The target was a helix-hairpin-helix domain-containing protein from Phenylobacterium: MVDLNSASLDELQTLPGVDLRTAYDLLLWRPYLTWDEVGFVPGFDGPRVTELQSAGAAVGLPREPSWLVAERREA

The starting antibody Fv, with its heavy chain (HC) and light chain (LC) each numbered sequentially: VH: QVQLVQSGAEVKKPGASVKVSCKAFGYSLLYLYIHWVRQAPGQGLEWVGWIYTSSGNTNYAQKFQGRVTMTRDTSISTAYMELSRLRSDDTAVYYCARTYSSLLTPHIWGQGTMVTVSS VL: DIQMTQSPSSVSASVGDRVTIACRASESVDDDLNWYQQRPGKAPQLLIYAASMLLSGVPSRFSGSGSGTDFTLTINSLQPEDFATYYCQQNYETPFTFGGGTKLEIK

All structures and effects described here were computed, and none was measured by experiment.

The first mutant was HC Tyr31→His, in CDR-H1, where the tyrosine rested against target Pro31, Leu33 and Pro62. Under this edit the predicted affinity hardly moved, and the starting design stayed. Histidine kept both prolines but let go of Leu33, while HC Tyr52 and HC Ser101 picked up contacts. A smaller ring seemed enough to cover the prolines.

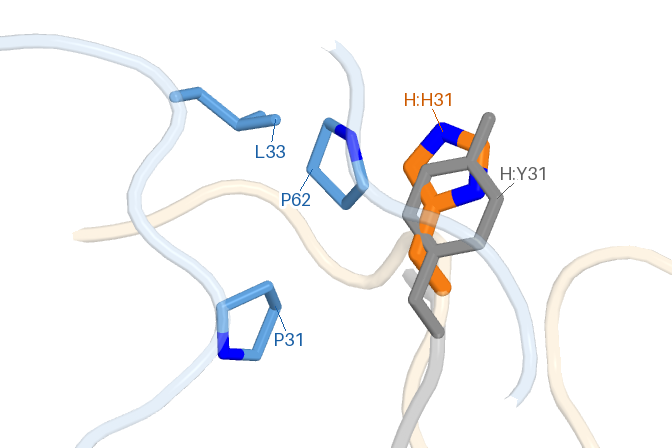
HC Tyr31→His, with the old side chain in gray, the new one in orange, and target Pro31, Leu33 and Pro62 in blue. The close-ups each come from a single predicted structure, whose polar contacts are dashed; the discussion ignores those that don't recur across predictions.

LC Leu55→Arg changed a CDR-L2 residue that only grazed target Asp25 and Leu28. The edit was predicted to be highly favorable for binding and was carried forward. The arginine itself just brushed target Arg21 and Trp29, but HC Tyr31 now packed against target Glu64, HC Tyr52 hydrogen-bonded to it, and HC Tyr100 reached target Pro62. Some heavy-chain packing on target Leu27 and Trp29 was lost. The benefit may have been indirect, since the arginine's own contacts did not explain it.

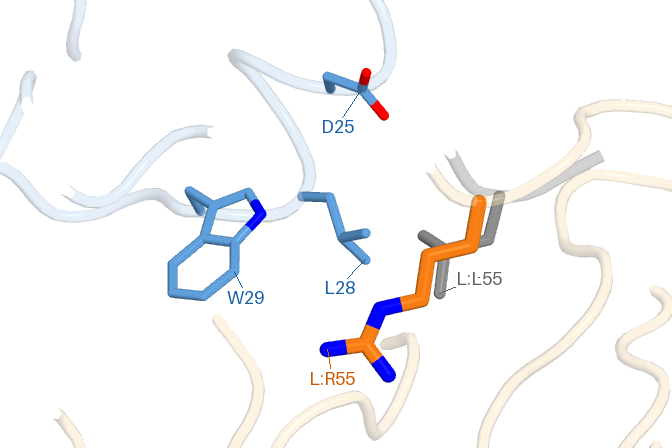
LC Leu55→Arg with target Asp25, Leu28 and Trp29.

In CDR-H3, HC Leu104→Gln replaced a leucine that lay against target Arg73. This mutant was predicted to associate far less readily than the best design so far. Glutamine hydrogen-bonded to the backbone of target Leu27 and Leu28, while HC Tyr52 lost its hold on target Glu64. The new bonds apparently could not repay the lost contacts.

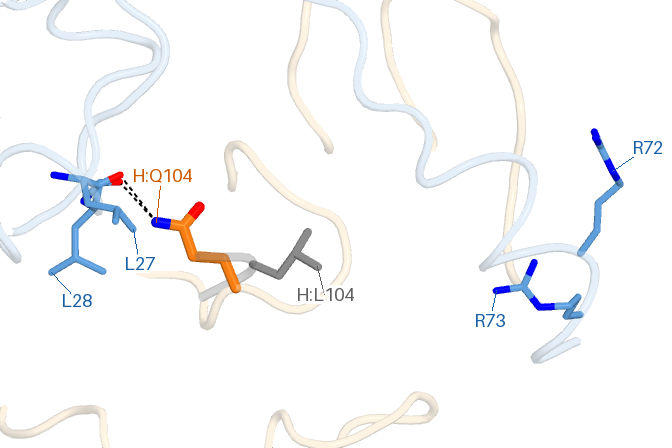
HC Leu104→Gln among target Leu27, Leu28, Arg72 and Arg73.

HC Tyr33→Trp enlarged a CDR-H1 ring in light contact with target Pro65. The modelled binding came out much looser. Tryptophan did pack against Pro65, but the losses elsewhere included the hydrogen bond from HC Ser102 to target Arg30 and the salt bridge from LC Asp32 to target Arg73. Making room for the larger ring probably disturbed the fit.

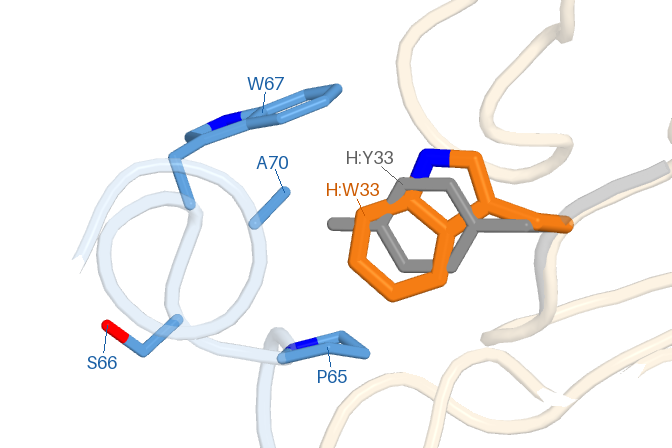
HC Tyr33→Trp beside target Pro65, Ser66, Trp67 and Ala70.

Next came HC Ser54→Tyr, at a CDR-H2 serine just within reach of target Glu64. With it in place, predicted binding was far weaker. The tyrosine got no better grip on Glu64, the binder shifted, and HC Tyr31 and HC Tyr52 both stopped packing against that glutamate. The site seemed to have little room for bulk.

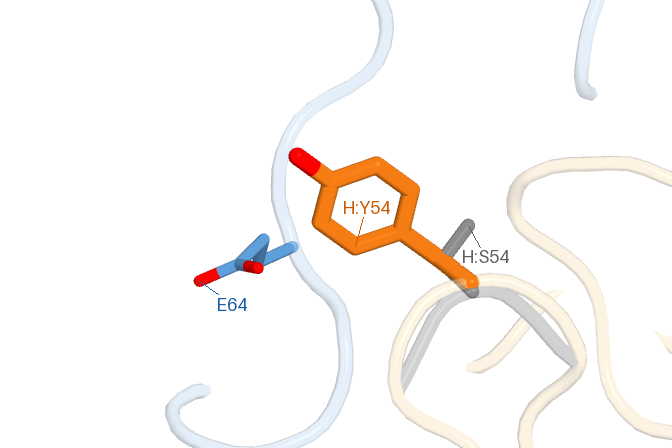
HC Ser54→Tyr next to target Glu64.

HC Ser102→Gly removed a CDR-H3 serine that hydrogen-bonded to target Arg30. The edit was expected to weaken the complex greatly. Glycine made no lasting contact, and LC Tyr92 came away from target Arg72. Losing the hydrogen bond was the likely cost, perhaps along with a floppier loop.

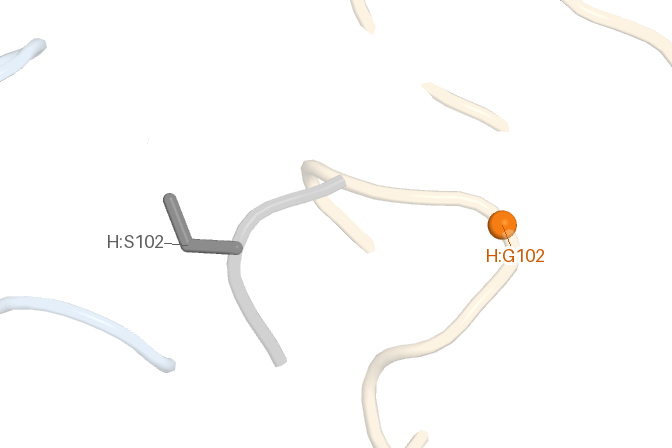
HC Ser102→Gly, with the old binder laid onto the new pose and no target residue near enough to draw.

HC Tyr52→Asp altered the CDR-H2 tyrosine that hydrogen-bonded to target Glu64 and lay against both Glu64 and Pro65. The computed affinity moved sharply downward. Aspartate kept only the Pro65 contact. It probably lacked the reach to replace tyrosine, and a negative charge near a glutamate may have added to the cost.

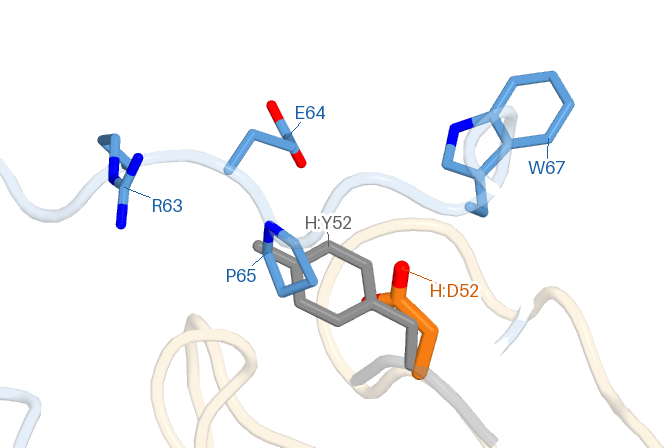
HC Tyr52→Asp with target Arg63, Glu64, Pro65 and Trp67.

HC Leu103→Phe swapped out a CDR-H3 leucine nestled against target Leu27 and Leu28. It was predicted to be very unfavorable for binding. Phenylalanine left those leucines for target Arg72, and HC Ser102 lost its bond to target Arg30. The ring was hydrophobic too, but its shape apparently did not fit where the leucine had.

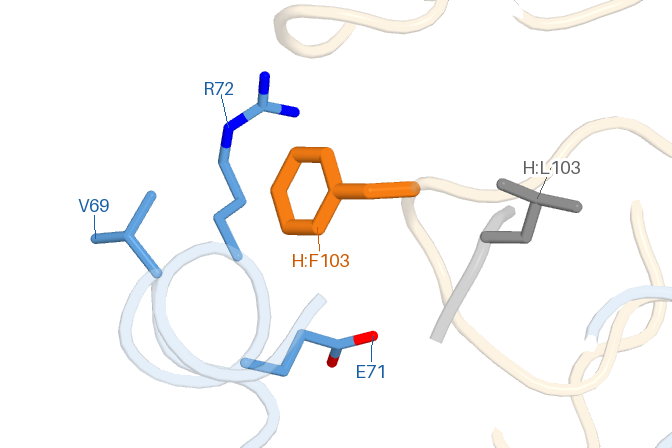
HC Leu103→Phe near target Val69, Glu71 and Arg72, with the old binder laid onto the new pose.

HC Thr58→Met changed a CDR-H2 position with no stable contact to the target. The mutant was predicted to associate about as readily as the best design so far and was not kept. Methionine found no partner either, which probably explained the indifference.

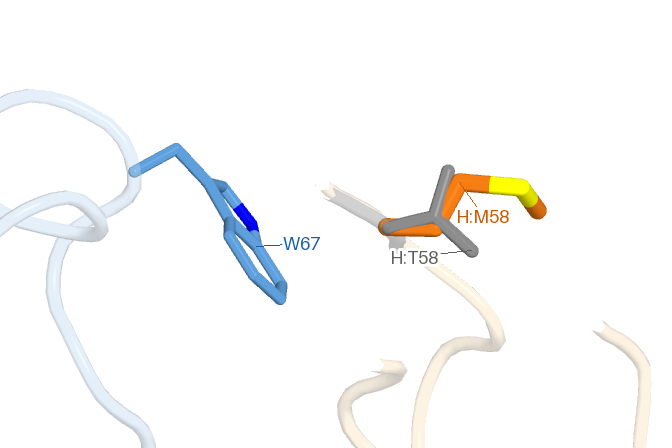
HC Thr58→Met with target Trp67.

HC Tyr52→His returned to the tyrosine that held target Glu64 and Pro65. The prediction was a much looser binder. Like aspartate, histidine touched Pro65 but lost both the packing and the hydrogen bond at Glu64. Charge repulsion alone could therefore not account for both mutants, and the shared problem was more likely the loss of tyrosine's long, hydroxyl-tipped ring.

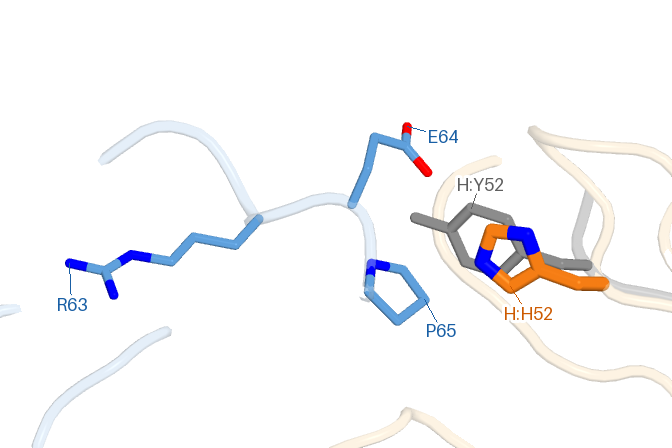
HC Tyr52→His beside target Arg63, Glu64 and Pro65.

At the base of CDR-H3, HC Arg98→Val replaced an arginine that hydrogen-bonded to the backbone of target Arg30. With valine there, modelled binding was far weaker. The short side chain made no steady contact, and the packing of HC Tyr31 and the hydrogen bond of HC Tyr52 at target Glu64 also went. The arginine may have helped seat the heavy chain.

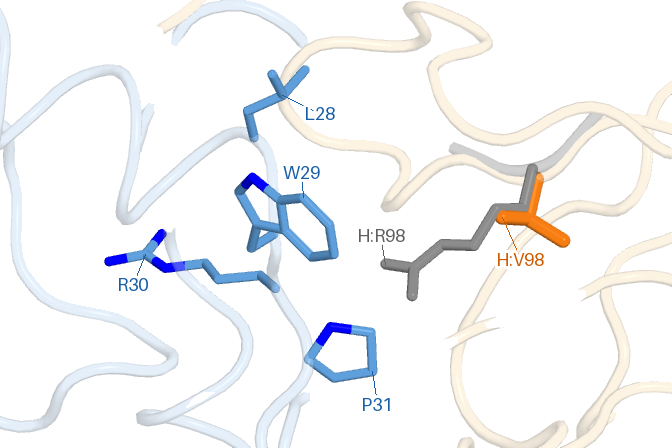
HC Arg98→Val with target Leu28, Trp29, Arg30 and Pro31.

HC Thr105→His changed a CDR-H3 threonine that leaned on target Leu28. This was expected to weaken the complex considerably. Histidine still touched Leu28, but the binder moved and lost contacts that included the bond from HC Ser102 to target Arg30. The spot seemed to suit a compact side chain.

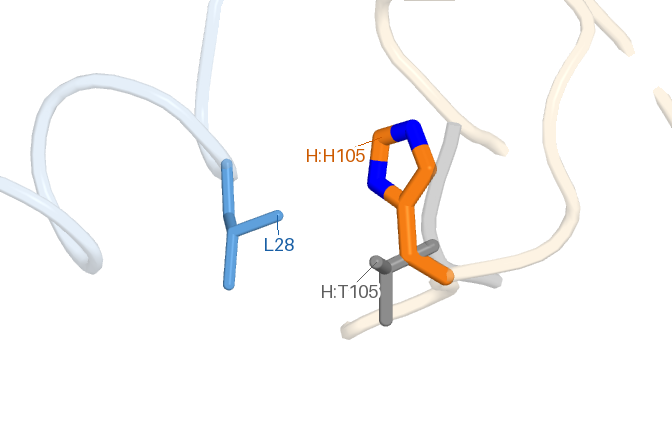
HC Thr105→His next to target Leu28.

HC Gly26→Arg added a long, charged side chain where CDR-H1 skimmed target Phe40. Predicted affinity fell steeply. Arginine also only skimmed Phe40, while LC Tyr49 lost its bond to the backbone of target Tyr24 and LC Tyr92 left target Arg72. The local contacts offered no explanation, though the loop may have needed a backbone shape that glycine adopts easily.

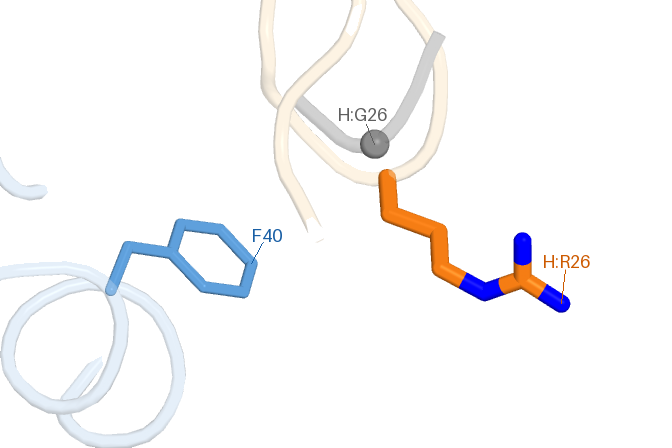
HC Gly26→Arg beside target Phe40.

In CDR-L3, LC Tyr92→Ile replaced a ring that sat against target Arg72. The edit was roughly neutral for computed binding, so the tyrosine stayed. Isoleucine kept that packing and added a backbone-to-backbone hydrogen bond with target Arg73. LC Glu93 also formed a salt bridge to Arg72, and LC Thr94 bonded to the backbone of target Glu71. Extra contacts at this end of the target seemed to be worth little.

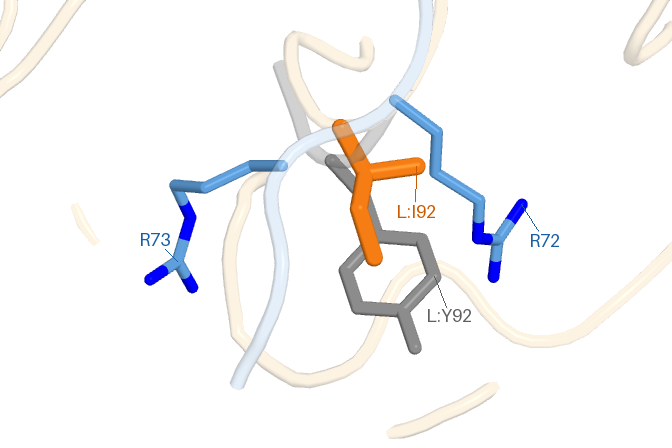
LC Tyr92→Ile with target Arg72 and Arg73.

LC Tyr49→Pro changed a framework tyrosine that packed against target Tyr24 and Leu28 and hydrogen-bonded to Asp25 and to the backbone of Tyr24 and Asp25. The mutant was predicted to associate less readily than the best design so far. Proline retained only the Tyr24 packing, and the binder shifted, giving up contacts at target Glu64 while gaining others. Those gains apparently could not replace what the ring and hydroxyl had supplied.

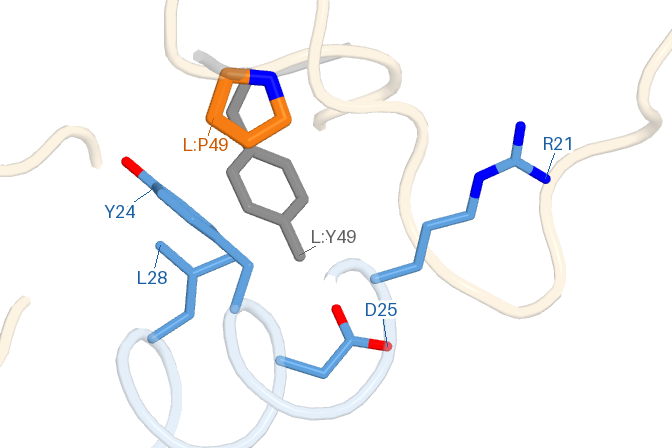
LC Tyr49→Pro among target Arg21, Tyr24, Asp25 and Leu28.

HC Tyr100→Gly removed a CDR-H3 ring that lay against target Arg30, Pro31 and Pro62 and hydrogen-bonded to the backbone of Arg63. The prediction was a tighter binder, and the edit was kept. Glycine itself scarcely met the target, but HC Ser101 gained a backbone-to-backbone bond with Arg30, HC Ser102 packed against target Leu27, and HC Tyr27 reached target Phe40. The light chain lost a salt bridge to target Arg73 and packing on Arg72. Removing the ring probably let the loop settle closer to the target.

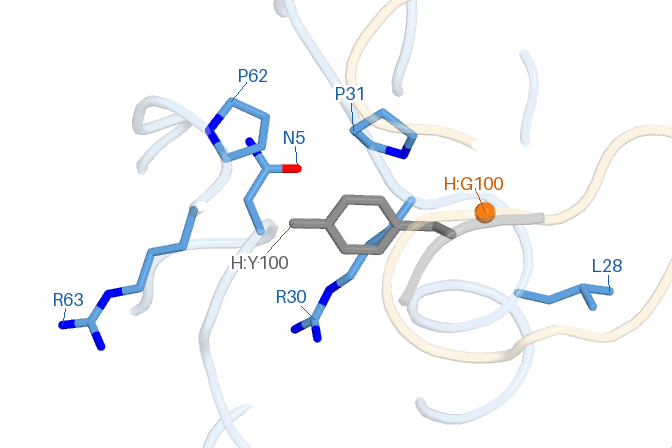
HC Tyr100→Gly with target Leu28, Arg30, Pro31, Pro62 and Arg63.

The best design overall was LC Leu55→Arg + HC Tyr100→Gly. It was predicted to bind far better than the starting design, with moderate confidence in the modelled interface.

Its sequence: VH: QVQLVQSGAEVKKPGASVKVSCKAFGYSLLYLYIHWVRQAPGQGLEWVGWIYTSSGNTNYAQKFQGRVTMTRDTSISTAYMELSRLRSDDTAVYYCARTGSSLLTPHIWGQGTMVTVSS VL: DIQMTQSPSSVSASVGDRVTIACRASESVDDDLNWYQQRPGKAPQLLIYAASMLRSGVPSRFSGSGSGTDFTLTINSLQPEDFATYYCQQNYETPFTFGGGTKLEIK

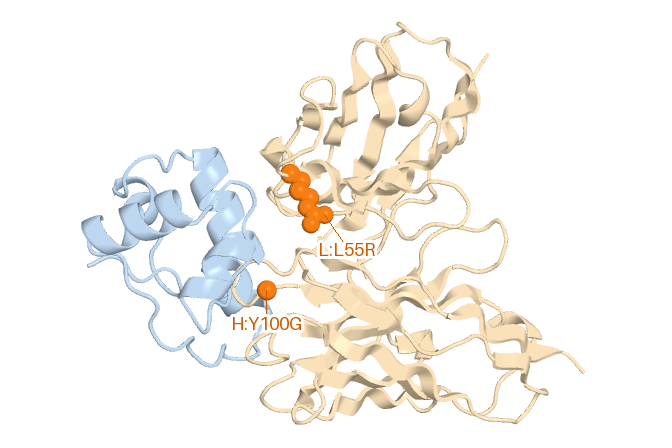
The whole final complex, with the target in pale blue, the binder in pale orange and the side chains changed from the start as orange spheres.

The predictions favored a binder that held both the target's Tyr24 to Pro31 stretch and its loop around Glu64 and Pro65. On the first, that meant a leucine at HC 103 and a compact threonine at HC 105 against the target's leucines, with hydrogen bonds from the long HC Arg98, the small HC Ser102 and the aromatic LC Tyr49. On the second, it meant a tyrosine at HC 52 that could both pack and hydrogen-bond. Arginine at LC 55 and glycine at HC 100 were also favored, apparently for the contacts they allowed other residues to make.

The edits tried at HC 31, HC 58 and LC 92 were tolerated without clear gain. The predictions argued against added bulk at HC 26, 33, 54, 103 and 105, against a polar glutamine in place of HC Leu104, and against shortening the side chains that hydrogen-bonded to target Asp25, Arg30 and Glu64.